Minibinder against a Niallia DUF4309 domain: mutations step by step

The target is a DUF4309 domain-containing protein from Niallia; "DUF" marks a domain of unknown function. Its sequence is:

Target: MLNKKPTITTVAVLTGAILGLGATSSSPIQPAQAEEKPSMESAITNEKAAEKLNQLYNRAFIGKSISYASDFQINKTTQKEVHKALGQPMPANENSEFDIYTATMGSPGFGFSYNENGTIQQIRYFGRNVERQQDIGGVTPAVLSSKLGSADNIRFISSTGEMNYIYKTGKYEIQFVIGRDNTVSHVNLMVKE

The binder is a 63-residue minibinder, two helices followed by a strand and a tail:

Starting binder: MSKFEKAEELFRRNGLTDDDAAEVLREAAEMLADDPDSEVTVRFSDGSKVIVKGKDTLEVTVQ

Folding the sequences together gives this model.
Amino acid sequence: MLNKKPTITTVAVLTGAILGLGATSSSPIQPAQAEEKPSMESAITNEKAAEKLNQLYNRAFIGKSISYASDFQINKTTQKEVHKALGQPMPANENSEFDIYTATMGSPGFGFSYNENGTIQQIRYFGRNVERQQDIGGVTPAVLSSKLGSADNIRFISSTGEMNYIYKTGKYEIQFVIGRDNTVSHVNLMVKE
Amino acid sequence: MSKFEKAEELFRRNGLTDDDAAEVLREAAEMLADDPDSEVTVRFSDGSKVIVKGKDTLEVTVQ
């Protein structure tokens, strides 16, 4: 007779605090310590990040991104058209599958991967540390949930420890990759898998 | 409609912010990456549970 036992790991979470999990976040924020009001600049930055989040999400339903890539469309715009509009990308190293246009002068960076037929497969948005109207670095899982609701899928990226929050947007999907600092690292747009 | 909606509501009921809940899920995912055939149970003082499974794509169940 074979003994089949699944491994079960139990984590206890006390009401109002995280004490038995994630020692790196052992300092809970109490309302009484909220005398530190958010700065005017911080509150404005969070609103701009949320607006950018909504723009990315809404345009994902038609397979398009934002900013200077706003006219490009998944499965339709070709690599030649991207190069004509944006110029030469960063020199590809041998392992890169993406054309990379780095952030400059406060403008966001973008990455493009391509299908075998030369049309765009994926648009990646690197809108961190850029102009505040373009910056999504302040987006957290709480902001995602508040604005977009629950993710349709959550994937763990074991190589980086990042969490990928995936939203289905019609026949496309938009993915918010949450870095170890619990903020959006980059945003991927592609056809739904 | 999302499979995560009930879990998120349970975390909030037990006083966790959505950011706290995201950190709990990430830690559960790290444990599952080390032992993909296992499951992680998040137990609250009121006796309710969130069970997390999956290697890459997470699955959650509220009890």
């Amino acid at each position: 007779m074979l003994n089949k036992k699944p491994t079960i790991t139990t984590v206890a979470v006390l009401t109002g605090a995280i004490l038995g999990l994630g020692a790196t976040s052992s300092s809970p924020i109490q309302p009484a310590q909220a005398e530190e009001k958010p700065s005017m600049e911080s509150a404005i930055t969070n609103e701009k990040a949320a607006e950018k989040l909504n723009q990315l999400y809404n345009r994902a339903f038609i397979g398009k991104s934002i900013s200077y890539a706003s006219d490009f469309q998944i499965n339709k715009t070709t690599q030649k058209e991207v190069h004509k509009a944006l110029g030469q990308p960063m020199p590809a190293n041998e392992n890169s599958e993406f054309d990379i246009y780095t952030a400059t002068m406060g403008s966001p960076g973008f990455g493009f991967s391509y299908n075998e037929n030369g049309t765009i497969q994926q648009i990646r948005y690197f809108g961190r540390n850029v102009e505040r109207q373009q910056d999504i670095g302040g987006v957290t899982p709480a902001v995602l949930s508040s604005k977009l609701g629950s993710a349709d899928n959550i994937r763990f990226i074991s190589s980086t420890g990042e969490m990928n929050y995936i939203y289905k947007t019609g026949k496309y999907e938009i993915q918010f990759v949450i870095g170890r600092d619990n903020t959006v690292s980059h945003v991927n747009l592609m056809v739904k898998e | 409609m999302s499979k995560f909606e009930k879990a998120e509501e349970l975390f909030r009921r037990n006083g966790l912010t959505d950011d706290d809940a995201a950190e709990v899920l990430r830690e559960a995912a790290e444990m599952l990456a080390d032992d993909p055939d296992s499951e992680v149970t998040v137990r609250f003082s009121d006796g309710s549970k969130v069970i997390v499974k999956g290697k890459d794509t997470l699955e959650v169940t509220v009890q």

The site has two parts. One is a folded surface: target residues Pro141, Ala142 and Ser145 on a helix, the nearby Ser150, the strand stretch Asp152 to Phe156, and Met163 and Arg180. The other is the target's extended N-terminal segment, around Thr7 to Val11. In the starting binder, helix 1 used Phe4, Glu8 and Arg12 against the folded surface. Helix 2 added Asp19, Ala22, Arg26, Ala29 and Glu30. The binder's strand paired with the N-terminal segment, and its tail (Asp56 to Leu58) ran along the target's strand residues.

All structures and binding effects here were computed, not measured. "The reference" means the best-predicted design so far, and each step was compared with it.

Step 1. The binder was altered by D20E, and its predicted grip on the target was tightened. Asp20, on helix 2, had no steady contact with the target. Glu20 kept the negative charge on a longer side chain and just grazed the target's Ile18. The extra reach may have helped, but so slight a contact is thin evidence. D20E was carried forward.

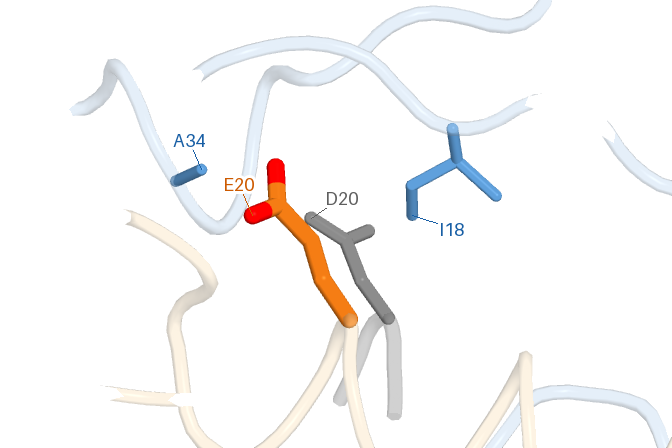
D20E on the binder, with the old side chain in gray, the new one in orange and the target's Ile18 and Ala34 in blue. Only one of the repeated predictions is pictured each time, with dashes for its possible hydrogen bonds; the description keeps to bonds found in a majority of the models.

Step 2. Bottom line on F4Q + R12N + E23M: much poorer predicted binding. Phe4, on helix 1, had packed against the target's Asn153 and Ile154; Gln4 made only glancing contacts there. Arg12 had hydrogen-bonded to the target's Ser145, and Asn12 reached nothing steadily. Met23 only skimmed Asn182, where Glu23 had packed. A likely reason is that polar Gln4 could not replace an aromatic ring, but the three mutations were not separated. The reference stayed.

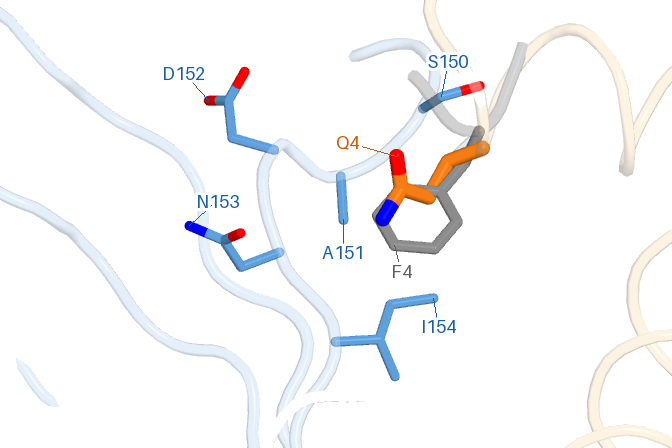
F4Q on the binder, with the target's Ser150, Ala151, Asp152, Asn153 and Ile154.

Step 3. According to the prediction, L25F made the binder worse at holding the target. Leu25, on helix 2, lightly touched the target's Ile154 and Met163. Phe25 touched both just as lightly and added Tyr165, while binder residues Leu16, Glu23 and Arg43 lost packing on the target's Val13, Asn182 and Thr10. The larger ring may have fitted poorly. The reference stayed.

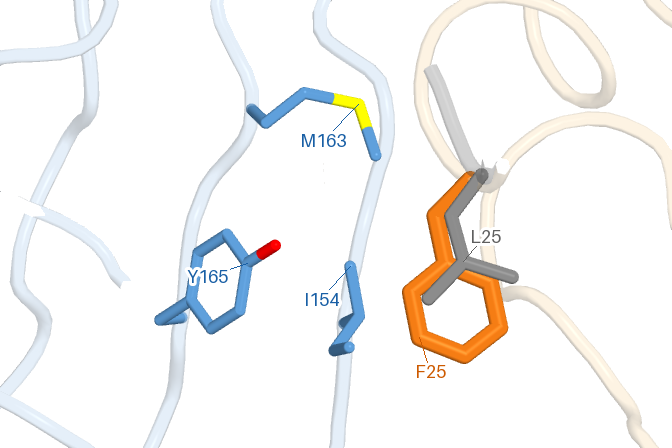
L25F on the binder, with the target's Ile154, Met163 and Tyr165.

Step 4. Note: D19N + M31R + T41V was expected to strengthen the complex with the target. Asn19, on helix 2, kept every contact of Asp19: hydrogen bonds to the target's Thr140 and the backbone of Ala142, plus packing on Ala142. Met31 had packed on Thr9 and Val11, whereas Arg31 had no steady contact. Val41, on the strand, lost the backbone pairing of Thr41 with Thr9 and Val11. The pose also shifted. The contacts, fewer overall, don't explain the gain, and no single mutation can be credited. All three were carried forward.

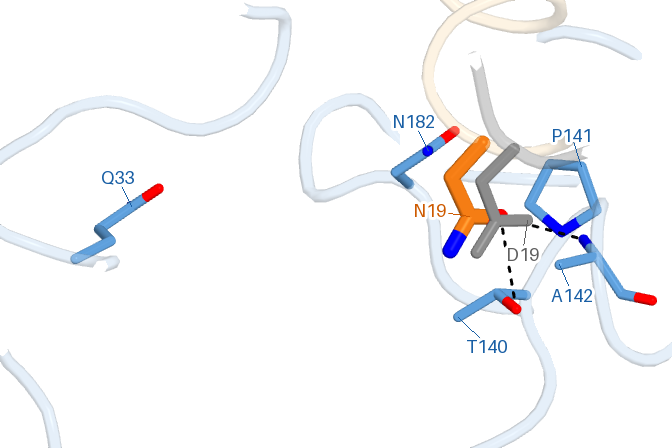
D19N on the binder, with the target's Gln33, Thr140, Pro141, Ala142 and Asn182.

Step 5. Next to the reference, the E5S + L25F variant was predicted to bind the target worse. Ser5, on helix 1, brushed the target's Ser150 much as Glu5 had. Phe25 now packed firmly on Ile154, and the shifted pose regained contacts with the N-terminal segment. However, Glu8 lost its packing on Ser150 and Glu23 lost its packing on Asn182. As in step 3, the bulk of Phe25 may have cost more than it gave, though E5S could have contributed. The reference stayed.

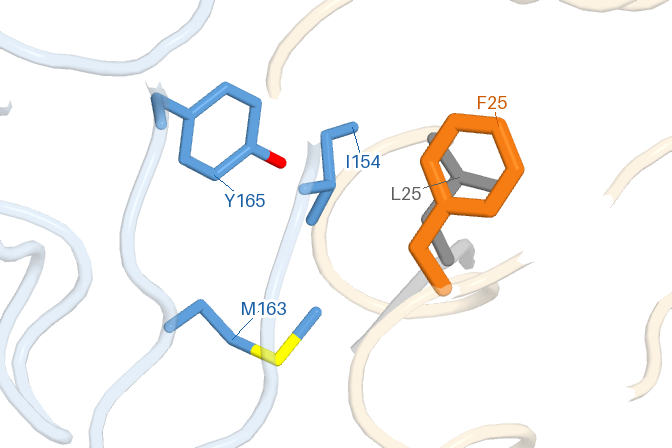
L25F on the binder, made alongside E5S, with the target's Ile154, Met163 and Tyr165.

Step 6. If L16Y + E23L were tested, it should come out ahead of the reference, by this prediction. Position 16, in the loop between the helices, had no steady target contact before or after. On helix 2, Glu23 had both hydrogen-bonded to and packed on the target's Asn182; Leu23 kept only the packing. Lys3 lost a hydrogen bond to Asn153. One possible reason is that Leu23 could pack there without a charge having to be buried. Both mutations were carried forward.

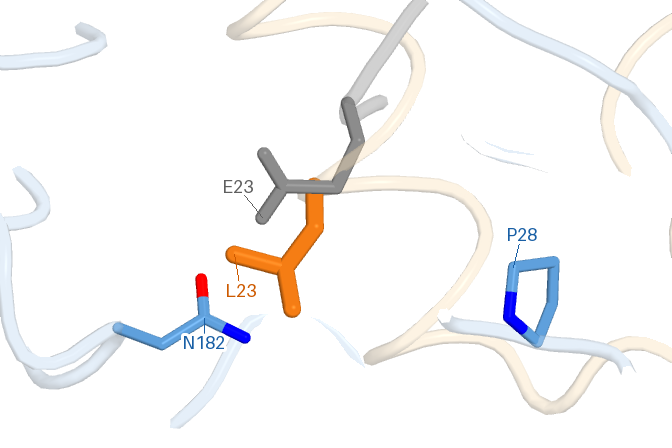
E23L on the binder, with the target's Pro28 and Asn182.

Step 7. The binder was altered by V41L + F44Y, and its predicted grip on the target was loosened. Both positions are on the strand. Leu41 gained backbone pairing with the target's Thr9, and Lys3 recovered its hydrogen bond to Asn153. Residue 44 had no steady contact either way. The contacts, if anything, improved, so they don't explain the loss. The reference stayed.

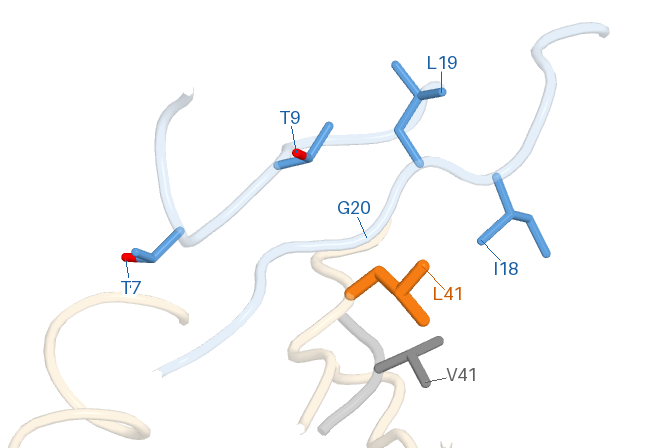
V41L on the binder, with the target's Thr7, Thr9, Ile18, Leu19 and Gly20.

Step 8. Bottom line on D18N + V41A + L58V: much poorer predicted binding. Asn18 still packed on the target's Ala142 and gained a hydrogen bond to Ser145, but Arg12 lost its own bond to that same residue. Ala41 gained backbone pairing with Thr9. Val58, in the tail, kept both the packing and the backbone pairing of Leu58 with Ile154. Losing the Arg12 bond may have hurt, but it hardly accounts for so large a drop. The reference stayed.

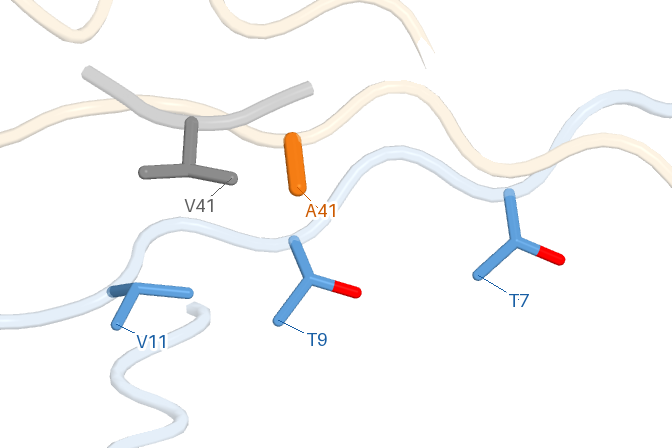
V41A on the binder, with the target's Thr7, Thr9 and Val11.

Step 9. According to the prediction, R26E + A29M made the binder far worse at holding the target. Arg26, on helix 2, had hydrogen-bonded to the backbone of the target's Gly161 and Gly179 and packed on Met163. Ala29, one turn along, had packed on Phe156 and Met163. Neither replacement made steady contact, and the binder settled in a different pose. Reversing a charge and enlarging a small residue in the same patch probably disrupted it, though their shares can't be separated. The reference stayed.

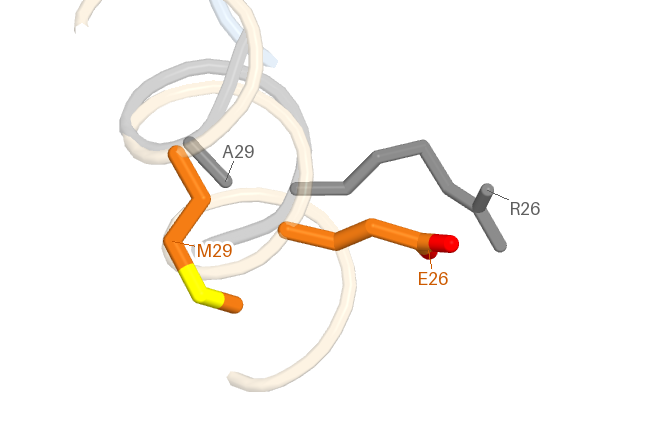
R26E and A29M, with the old binder laid onto the new pose; no target residue is close enough to be drawn.

Step 10. Note: E8A + F44E was expected to weaken the complex with the target severely. Glu8, on helix 1, had hydrogen-bonded to the target's Ser150, which the short, nonpolar Ala8 could not do. Residue 44 had no steady contact before or after. The pose shifted, and Arg31 lost its packing on Ile8. The missing Glu8 bond is the clearest suspect, with F44E not ruled out. The reference stayed.

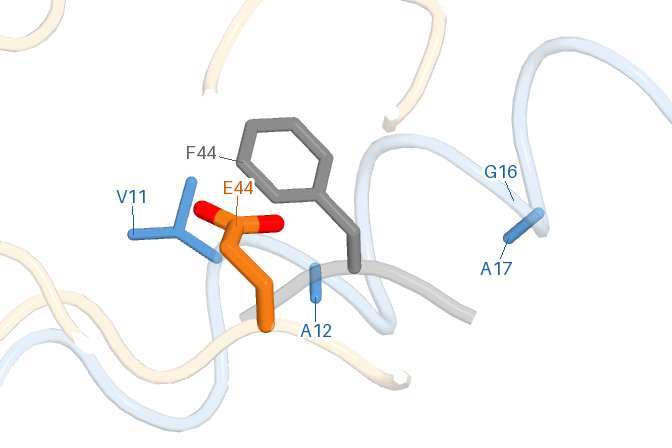
F44E on the binder, with the target's Val11, Ala12, Gly16 and Ala17.

Step 11. Next to the reference, the E8P variant was predicted to bind the target far worse. Pro8 merely brushed Ser150, and the hydrogen bond was gone. Asp18 gained one to the target's Ser145, which did not make up for it. With this mutation made alone, the loss belongs to position 8; proline also tends to disturb helices. The reference stayed.

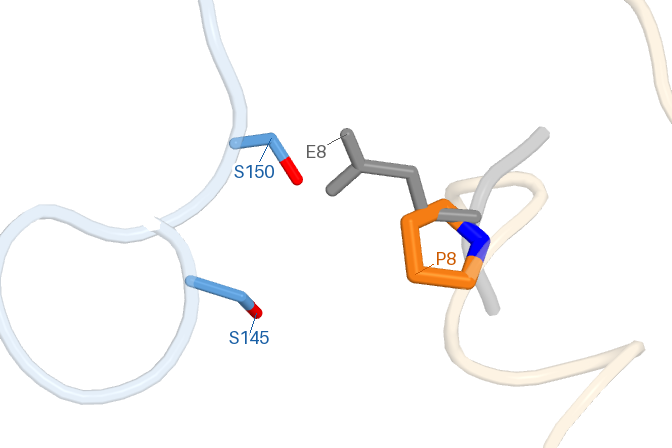
E8P on the binder, with the target's Ser145 and Ser150.

Step 12. If R31K + E39D + S45N were tested, it should come out about level with the reference, by this prediction. Lys31 kept the positive charge and packed on the target's Thr10 instead of Ile8. Asp39 gained a hydrogen bond to Thr15, and Asn45 contacted nothing steadily. The pose shifted, with Tyr16 and Val24 now packing on Ile8. This edge of the interface seems able to trade contacts at little cost. The reference stayed.

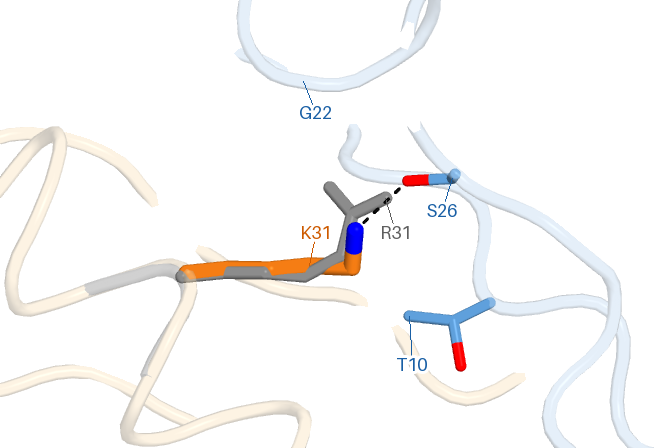
R31K on the binder, with the old binder laid onto the new pose and the target's Thr10, Gly22 and Ser26.

Step 13. The binder was altered by Y16L, and its predicted grip on the target was loosened. Leu16 grazed the target's Val13, where Tyr16 had no steady contact, and Val41 gained backbone pairing with Val11. Arg31 lost its packing on Ile8. The contacts don't clearly explain the result, but the mutation was made alone, so tyrosine itself was preferred here. The reference stayed.

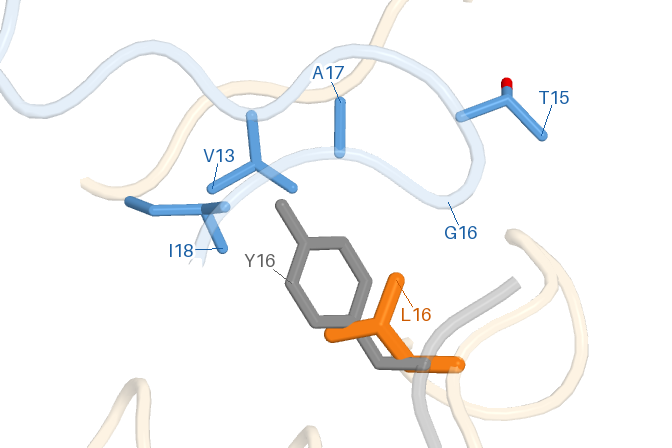
Y16L on the binder, with the target's Val13, Thr15, Gly16, Ala17 and Ile18.

Step 14. Bottom line on S38D: predicted binding essentially unaffected. Ser38, in the loop before the strand, had no steady contact; Asp38 packed on the target's Thr7. Arg31 lost its packing on Ile8, so one gain and one loss may have roughly cancelled. The reference stayed.

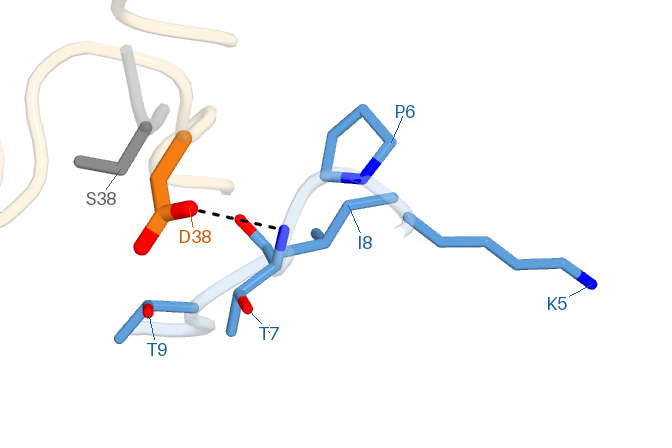
S38D on the binder, with the target's Lys5, Pro6, Thr7, Ile8 and Thr9.

Step 15. According to the prediction, E8K + L58Q made the binder far worse at holding the target. Glu8 had bonded to Ser150, and Leu58 had packed on and paired with Ile154. The variant's placement was too uncertain to read contacts at either position. Reversing the charge at 8 and putting a polar side chain at 58 are both plausible causes. The reference stayed.

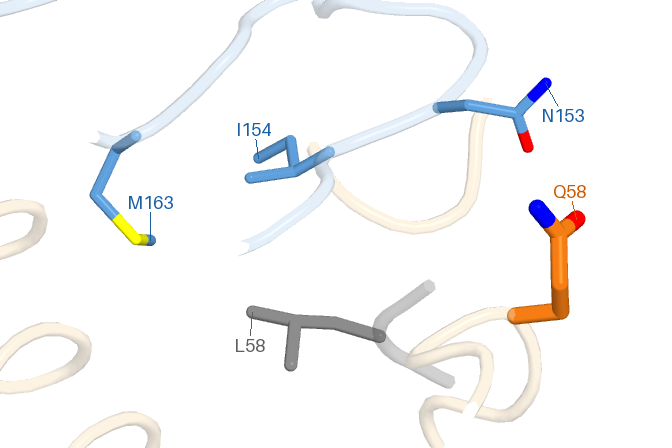
L58Q on the binder, with the variant laid onto the earlier design's pose and the target's Asn153, Ile154 and Met163.

The best design was therefore the one from step 6, carrying D20E, D19N, M31R, T41V, L16Y and E23L. It was predicted to bind far better than the starting binder.

Final binder: MSKFEKAEELFRRNGYTDNEAALVLREAAERLADDPDSEVVVRFSDGSKVIVKGKDTLEVTVQ

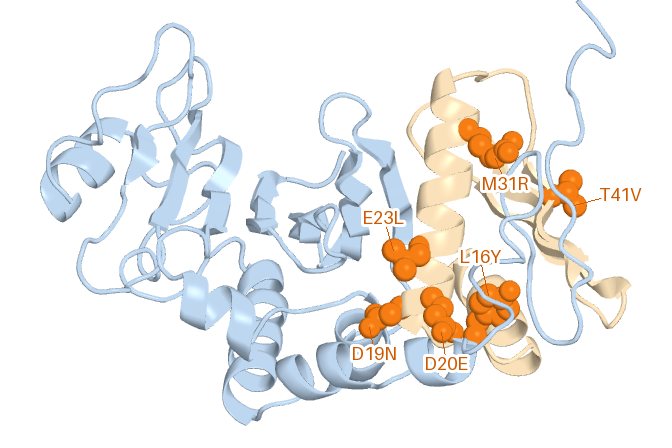
The whole final complex, with the target in pale blue, the binder in pale orange and the side chains that differ from the start as orange spheres.

What this target wants, as far as the predictions favor anything, is a well-kept helical face. Glu8 is the firmest lesson: Ala, Pro and Lys all lost or failed to show its bond to the target's Ser150, and all fell far behind, Pro on its own. Phe4 against Asn153 and Ile154, and Arg12 bonding to Ser145, look worth keeping, though they were only disturbed in combinations.

On helix 2, the predictions favor a polar residue at 19 for Thr140 and Ala142, Leu at 23 beside Asn182, a positive charge at 26 for the Gly161 and Gly179 backbone, and a small residue at 29 against Phe156 and Met163. Avoid Phe at 25, which lost ground both alone and with E5S. Tyr16 beat Leu in a direct swap, even without a steady contact to explain it.

In the tail, keep a nonpolar residue at 58 for Ile154; Gln there was tried only alongside a change at 8. The side facing the N-terminal segment looks more forgiving: Lys at 31 and Asp at 38 cost little. Val41 is the exception to handle carefully, since both variants with a replacement there fell behind, each with other mutations present. Finally, don't just add up contacts: several steps gained some and still lost predicted binding.